# Designing an antibody against a VRR-NUC domain protein

One site on the VRR-NUC domain-containing protein from Treponema primitia poses a mixed chemical problem. Greasy and charged side chains sit together on its helices, beside a terminal loop with exposed backbone. An antibody Fv has to cover the hydrophobic surface without stranding the polar groups. Every structure and outcome here is a model's prediction, and none comes from a lab measurement.

The target sequence is MSNTPESKVLRACLKFLEDMGFYAWRNGVGAIQIRPGQFYRFGKPGSSDILGVLPGGKVLAVECKADKGRLSDIQKEFLKAVESLGGVVVVARSTKDIEKILCERGYLKTGILNFGE

The starting Fv is VH: EVQLQESGPSLVKPSQTLSLTCSVTGDSITSSSWSWIRKFPGNKLEYMGYIDYSGRTYYHPSLKSRISITRDTSKNQHYLQLSSVTTEDTATYYCANGSGEYWGEGTLVTVSA VL: DIVLTQSPATLSVTPGDSVSLSCRASQSVKFYLHWYQQKSHESPRLLIKYAKVRLSGIPSRFSGSGSGTDFTLSINSVETEDFGMYFCQQIDELPPTFGGGTKLEIK

The two are predicted to dock like this:
């Protein structure tokens, strides 16, 4: 169950973010049966697998996918909404995808590239 | 997969300019940054400098007056020039990508009269 | 320049032993500390980046820990192919600097 390709990507990405000291957590979406025939639904449908807050208060949204995984329309809409409001979004198939966007946006130094300006 | 290979003379006389080429395959040199690192006898590693995606350079302060890193995007190569060498510049010279994931094989350069 | 002090200078061990290699920075480098392995006649091989992130293809017996000024590379159950030099590198400030290395050798 927790050994699916996508769940492995999620665990690796969350561990990477936590090890780097970013404020990030696994975001839950689902339903719990309260009584026969009644369910309590929680979380925002389509919201990303990992959410976080970057320096400056910007939202980080990470949608984890296996190599063959596709974004659903509701997942695309969530990422667009976060990005349009100034958040940082990424579809991650490995930790390299997260590392790349964080470096491009200035939240993480990569290798030995660190310009004083 | 990205591969890097250093080439150039293995022997250089004092006061001359050391010139090395790093040839890159498997990626365009304009999509990454590239570094030069050297290893002295006795296993001391020194970062020499880099050239980034836009062609901007950084040089180690101790080398700033003598070092030049350039590139030729049409040949997918970048170059190291170190002028006024002395025997203290004897080392194995490596090129590497900016993240340090890919290194060339290294080339020993001996500076000797 | 940030000075990285690696200790011990040499570790002599038997395959199967577990070891810890130390790297201490002269000032905080946060998590911007990489670990390289270099065997005889080979180029450096990046093992661990950002103190704790193991690169793809690196055996799970390698792990990194620490932050700030004190860092450790751990090898659980050393294998014969692990013998060689190990260097830490900081990338927090320019110039990037390397430690003096730890030699891991067979007892």
């Amino acid at each position: 169950m927790s050994n699916t390709p996508e769940s492995k990507v999620l665990r690796a990405c969350l561990k990477f973010l936590e090890d780097m000291g970013f404020y990030a957590w696994r975001n839950g979406v689902g339903a719990i049966q309260i009584r026969p025939g009644q369910f309590y639904r929680f979380g925002k449908p389509g919201s990303s697998d990992i959410l976080g807050v970057l320096p400056g208060g910007k939202v980080l949204a990470v949608e984890c996918k296996a190599d063959k995984g596709r974004l659903s329309d509701i997942q695309k809409e969530f990422l667009k909404a976060v990005e349009s409001l100034g958040g940082v979004v990424v579809v991650a198939r490995s930790t390299k995808d997260i590392e790349k966007i964080l470096c491009e946006r200035g939240y993480l130094k990569t290798g030995i590239l660190n310009f004083g300006e | 997969e990205v591969q890097l290979q250093e080439s150039g003379p293995s022997l250089v006389k004092p006061s001359q300019t050391l010139s090395l080429t790093c040839s890159v395959t498997g990626d365009s040199i304009t999509s990454s940054s590239w570094s030069w690192i050297r290893k002295f006898p006795g296993n001391k590693l020194e970062y020499m400098g880099y050239i980034d995606y836009s062609g901007r350079t950084y040089y180690h302060p101790s080398l700033k007056s003598r070092i030049s890193i350039t590139r030729d995007t049409s040949k997918n190569q970048h170059y190291l020039q170190l002028s006024s060498v002395t025997t203290e510049d004897t080392a194995t010279y490596y090129c590497a990508n900016g993240s340090g994931e890919y290194w060339g094989e290294g080339t020993l350069v001996t500076v000797s009269a | 320049d940030i000075v990285l002090t690696q200790s011990p200078a040499t570790l002599s061990v038997t395959p199967g032993d577990s070891v810890s290699l130390s790297c201490r920075a002269s000032q905080s480098v946060k998590f911007y500390l990489h670990w390289y392995q270099q065997k005889s006649h080979e180029s450096p091989r990046l093992l661990i980046k950002y103190a704790k992130v193991r690169l793809s293809g690196i055996p799970s017996r390698f792990s990194g820990s620490g932050s700030g000024t004190d860092f450790t590379l751990s090898i659980n159950s050393v294998e014969t192919e692990d013998f060689g030099m190990y260097f830490c590198q900081q990338i927090d400030e320019l110039p990037p600097t390397f430690g003096g290395g730890t030699k891991l050798e067979i007892k």

Numbering runs sequentially along each chain, and antibody residues are always marked heavy or light. At the start, light Y50 lies against target M20, E99 and L108 through T110, while the heavy chain meets target I112 and L113. Each variant is made from, and compared with, the best design so far: the incumbent.

1. What happens with light Y50L, in CDR-L2? The variant ranks far lower. The tyrosine combines broad packing with hydrogen bonds to target E99 and the K109 backbone. Leucine's side chain can make neither bond, which may be why the model finds no reliable binding arrangement.

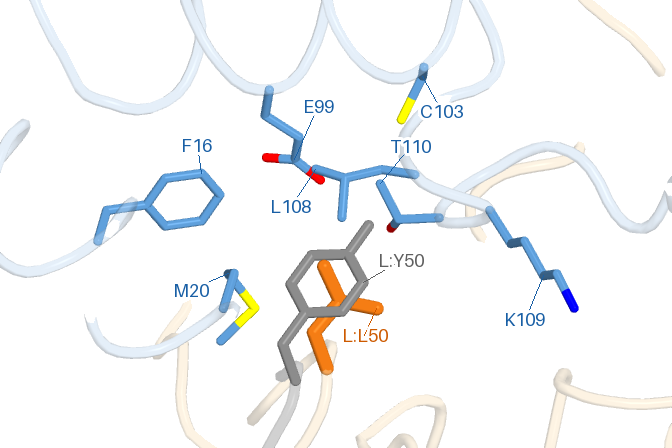
Light Y50L near target M20, E99 and K109, with the old side chain gray, the new one orange and target residues blue. Throughout, dashed lines are the polar contacts of just the one model drawn; only those that persist from model to model count as bonds in the text.

2. How does light Y50D fare? It is far inferior by the score, and its placement is uncertain. Aspartate is polar, but it gives up the ring's reach and surface. It would also bring a negative charge near target E99 and the greasy M20 and L108, a likely mismatch.

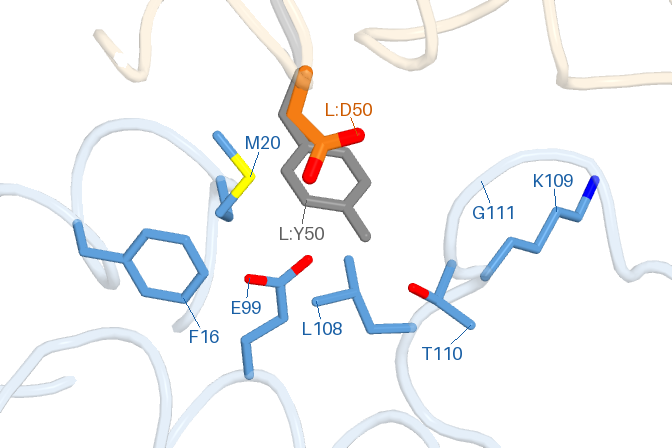
Light Y50D, overlaid on the incumbent's pose, with target M20, E99 and L108.

3. What about heavy D52L together with light Y50D? Predicted binding is much weaker, again without a dependable pose. Heavy D52, in CDR-H2, has no lasting contact with the target. Since light Y50D is already damaging alone, this says little about the leucine, except that it provides no rescue.

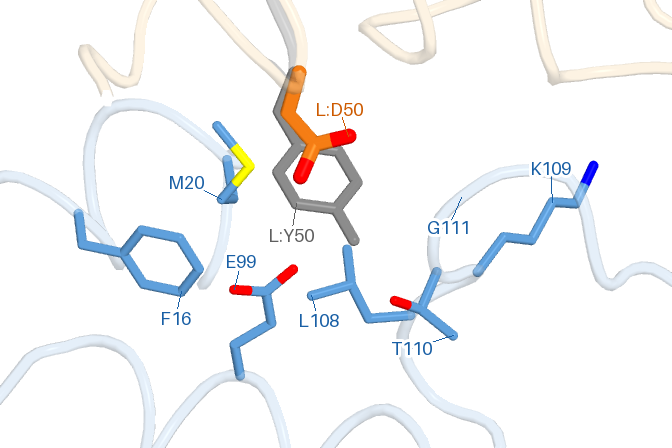
Light Y50D from the double mutant, overlaid on the incumbent's pose beside target M20, E99 and K109.

4. What comes of pairing light F31I with light Y50L? This variant ranks far higher and becomes the incumbent. In CDR-L1, light F31 covers target M20 and L108, whereas the isoleucine touches only M20. Light L50 packs against both, without the tyrosine's hydrogen bonds.

New bonds form nearby: light H34 to the target T110 backbone, the light I91 backbone to target K109, and a salt bridge from light K52 to target D19. Light K30 no longer sits near the like charge of target K109. The costs include heavy E101's salt bridge to target K96 and light Y32's bond to the K109 backbone.

Light Y50L alone ranks far lower, so light F31I changes its effect, though the isoleucine is never tried by itself. Perhaps two smaller side chains let the target loop settle differently.

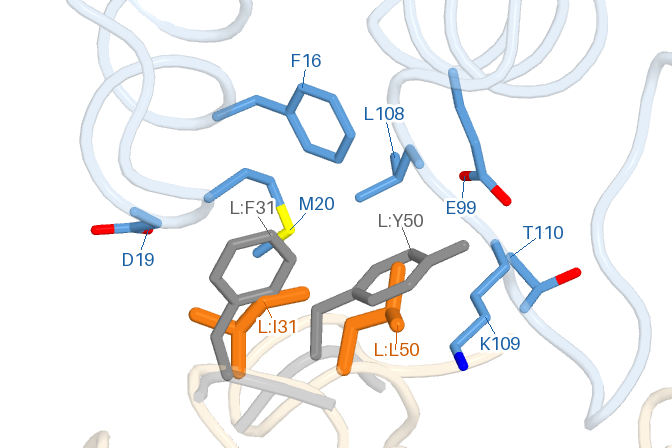
Light F31I and Y50L among target M20, L108, K109 and T110.

5. Where do light L50N and light D92Q take the design? It ranks much lower, with no trustworthy pose. Asparagine puts a polar amide where leucine covers target M20 and L108. Glutamine alters a CDR-L3 residue whose backbone bonds to target K109, removing a negative charge near that lysine. Either could be responsible.

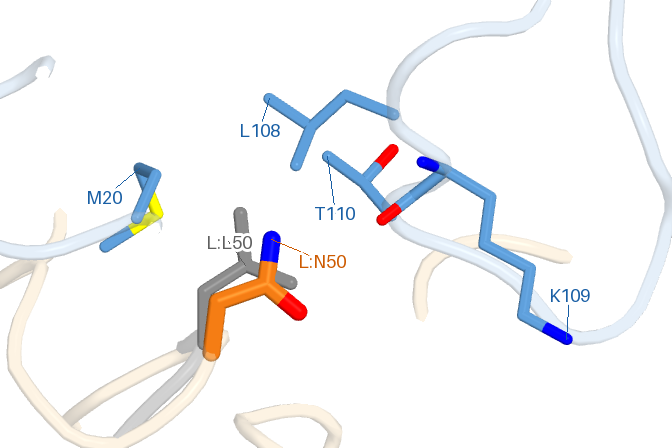
Light L50N, overlaid on the incumbent's pose, with target M20 and L108.

6. What is the effect of heavy D52L with heavy G98P? By the score the pair is far inferior, and the model cannot place it reliably. Heavy D52 only grazes target L113, and heavy G98, in CDR-H3, only grazes target G111 and I112. Proline could distort a loop shaped by flexible glycine, but its effect cannot be separated from the leucine's.

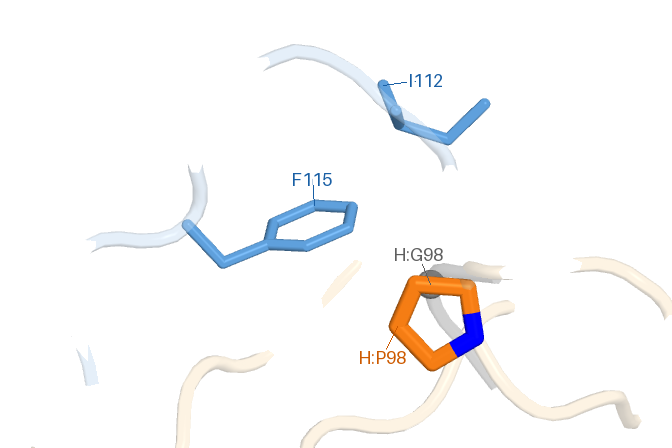
Heavy G98P beside target I112 and F115.

7. How do heavy G98F and heavy S99E perform? Predicted binding is weaker. Both original residues make only glancing contact, whereas the phenylalanine packs against target G111, I112 and F115, and the glutamate against G111. But the pose moves, undoing the bonds gained through light H34, K52 and I91 and returning light K30 to the vicinity of target K109. Light Y32 regains its bond, yet the added bulk seems to cost more than it brings.

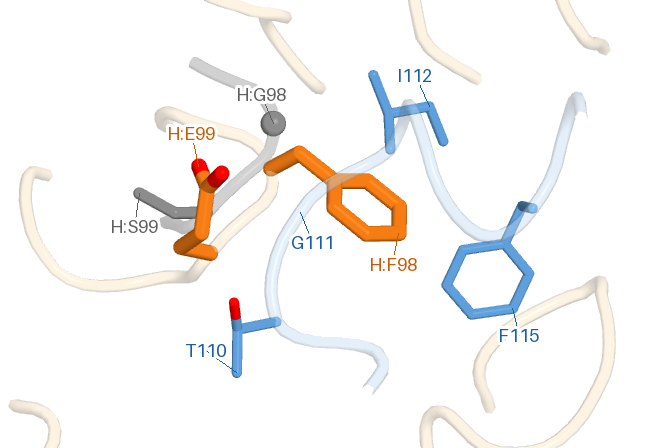
Heavy G98F and S99E with target T110, G111, I112 and F115.

8. And heavy G98N? It ranks higher and is carried forward. Where glycine hardly meets the target, asparagine packs against G111 and L113 and hydrogen-bonds to the backbone of I112 and L113. Light I91 also gains packing on target K109. A compact amide can donate and accept hydrogen bonds, which probably suits this exposed stretch of main chain.

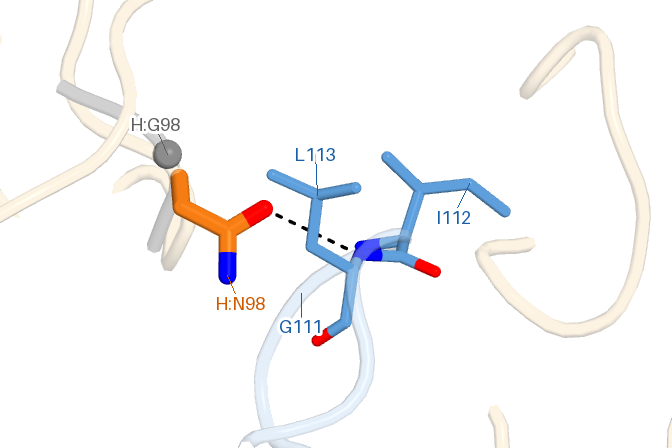
Heavy G98N alongside target G111, I112 and L113.

9. What does light D92W do? Predicted binding is far weaker, and no convincing pose emerges. The aspartate's hydrogen bond to target K109 uses backbone atoms, which tryptophan also has. The large ring may crowd the site, or the negative charge near the lysine may matter.

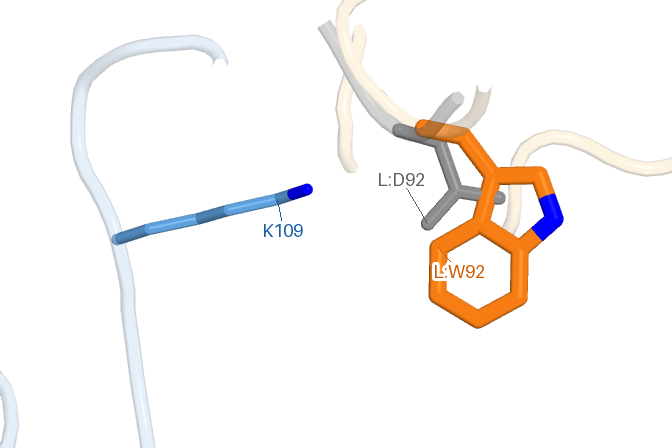
Light D92W, overlaid on the incumbent's pose, next to target K109.

10. How does the framework mutation light K49T turn out? The variant is far inferior by the score. Lysine forms a salt bridge with target E99, while the short, neutral threonine keeps no steady contact. That lost charge pair is the likeliest cause, a reminder that framework residues can be part of an interface.

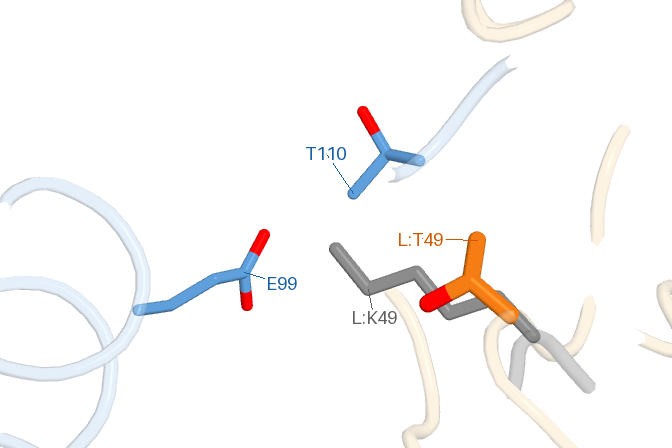
Light K49T with target E99 and T110.

11. What follows from light I91P, in CDR-L3? It ranks far lower, leaving the pose unresolved. Isoleucine packs along target K109, T110 and G111, and its backbone bonds to K109. Proline has a different shape and restricts the main chain, so it could disturb both roles.

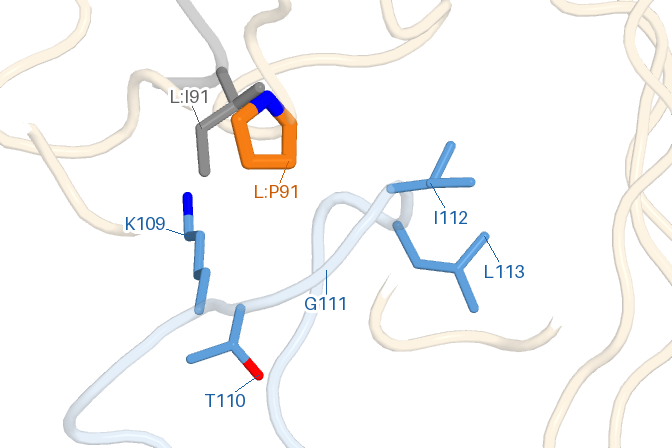
Light I91P beside the target loop from K109 to L113.

12. What about heavy Y50F, in CDR-H2? Predicted binding is weaker. Tyrosine and phenylalanine both rest against target I112 and L113, and only a hydroxyl distinguishes them. The contacts do not explain the drop.

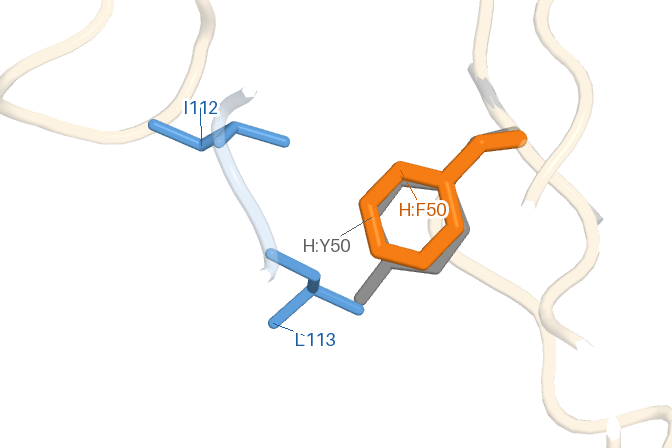
Heavy Y50F with target I112 and L113.

13. How does light K52R compare? It ranks about level, so the incumbent keeps its lysine. Both side chains touch target D19 and form a salt bridge with it, suggesting that either long, positive residue serves. Heavy Y53 picks up contacts with target G116 and E117, without a net benefit.

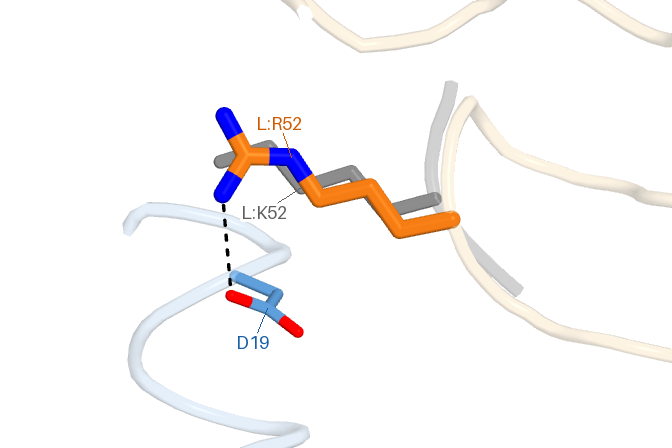
Light K52R next to target D19.

14. What happens when light L50Y joins light V53I? The result is far inferior by the score. The tyrosine recovers its bonds to target E99 and the K109 backbone but lacks leucine's contact with T110. Light V53 touches target F16 and M20, while isoleucine keeps only M20.

Light H34 and heavy S99 also lose their hold on target T110, and heavy N98 loses G111. Light D92 gains a salt bridge to target K109, but light K30 again approaches that lysine. This partly resembles the starting arrangement, although neither mutation can be blamed alone.

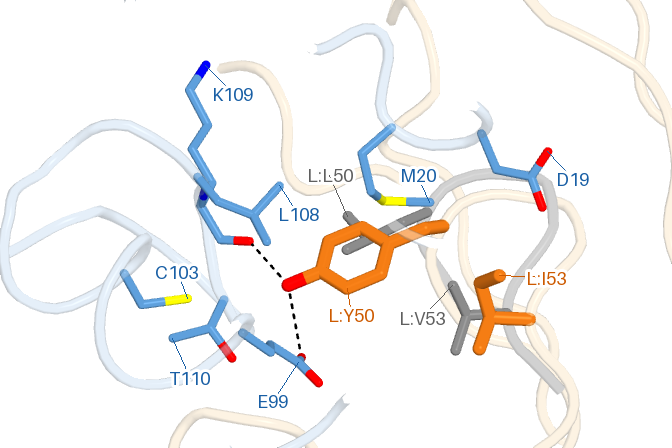
Light L50Y and V53I near target M20, E99, L108 and K109.

15. Where does light I31K land? It ranks much lower, and the model settles on no credible pose. Isoleucine offers target M20 a hydrophobic partner. Lysine could in principle pair with nearby target D19, but placing its charge against the greasy patch probably outweighs that possibility.

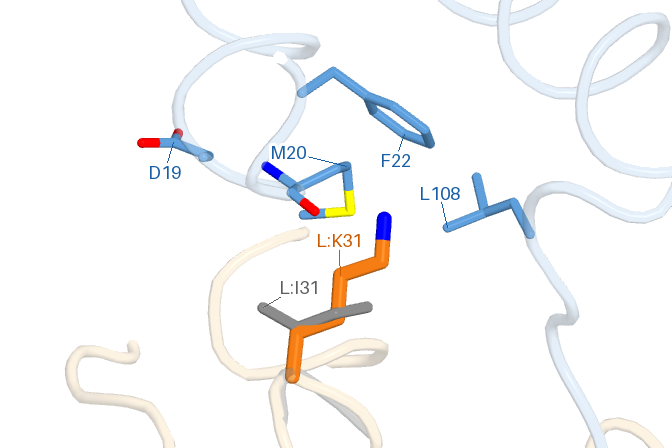
Light I31K, overlaid on the incumbent's pose, with target D19, M20, F22 and L108.

16. What does heavy D52S bring? The variant is superior by the score and becomes the incumbent. Aspartate just brushes target L113, and serine brushes both L113 and E117, while neighboring heavy Y53 gains packing on E117. A small, neutral side chain may let that acidic end of the target approach. Leucine is neutral too, but it is tried only alongside other mutations.

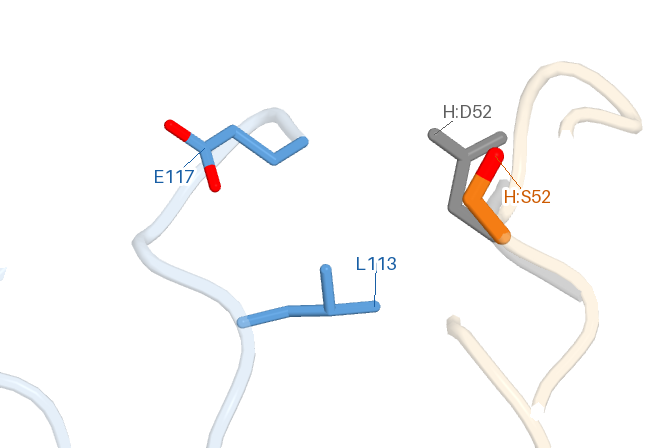
Heavy D52S near target L113 and E117.

17. How do heavy S33G and heavy Y50G fare together? They rank lower. Heavy S33, in CDR-H1, packs against target L113 and bonds to the E117 backbone, and glycine keeps neither contact. Heavy Y50's coverage of target I112 and L113 dwindles to a faint touch on L113. Heavy Y47 and S52 make new contacts, apparently too little to offset these losses and others at target K109, T110 and G116.

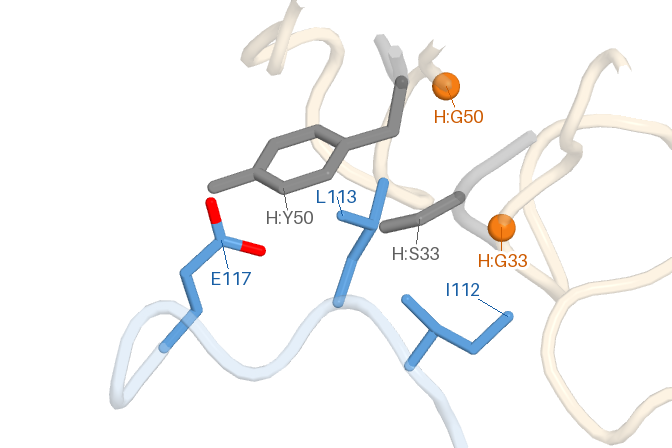
Heavy S33G and Y50G with target I112, L113 and E117.

The best design is variant 16, which carries light F31I, light Y50L, heavy G98N and heavy D52S. It ranks far higher than the start, and its interface is predicted with confidence.

Its sequence is VH: EVQLQESGPSLVKPSQTLSLTCSVTGDSITSSSWSWIRKFPGNKLEYMGYISYSGRTYYHPSLKSRISITRDTSKNQHYLQLSSVTTEDTATYYCANNSGEYWGEGTLVTVSA VL: DIVLTQSPATLSVTPGDSVSLSCRASQSVKIYLHWYQQKSHESPRLLIKLAKVRLSGIPSRFSGSGSGTDFTLSINSVETEDFGMYFCQQIDELPPTFGGGTKLEIK

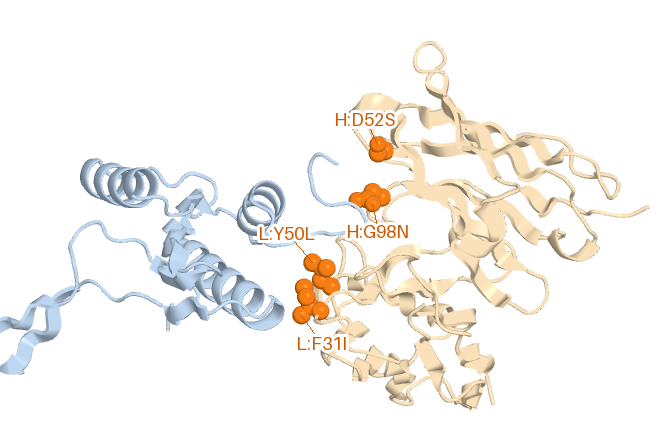
The whole final complex, with the target pale blue, the Fv pale orange and side chains that differ from the start shown as orange spheres.

For this target, the predictions favor aliphatic side chains around its M20, with light I31 and L50 working as a pair and light V53 reaching target F16. The acidic residues on either side call for positive partners: lysine at light 49 for target E99, and lysine or arginine at light 52 for target D19.

Along the target loop, the modelled interface leans on hydrogen bonds involving backbone. Light I91 and D92 hold target K109, light H34 holds T110, and a compact amide at heavy 98 holds I112 and L113. Tyrosine at heavy 50 covers those two hydrophobic residues, while serines at heavy 33 and 52 and the ring of heavy Y53 accommodate the end of the target chain.

The predictions argue against charge at light 31 or aspartate at light 50, shortening light K49, proline at light 91, tryptophan at light 92 and phenylalanine at heavy 50. They also disfavor enlarging heavy 98 and 99 together, or stripping heavy 33 and 50 to glycine. Above all, they favor judging neighboring positions together, because the same leucine at light 50 ranks very differently depending on the residue at light 31.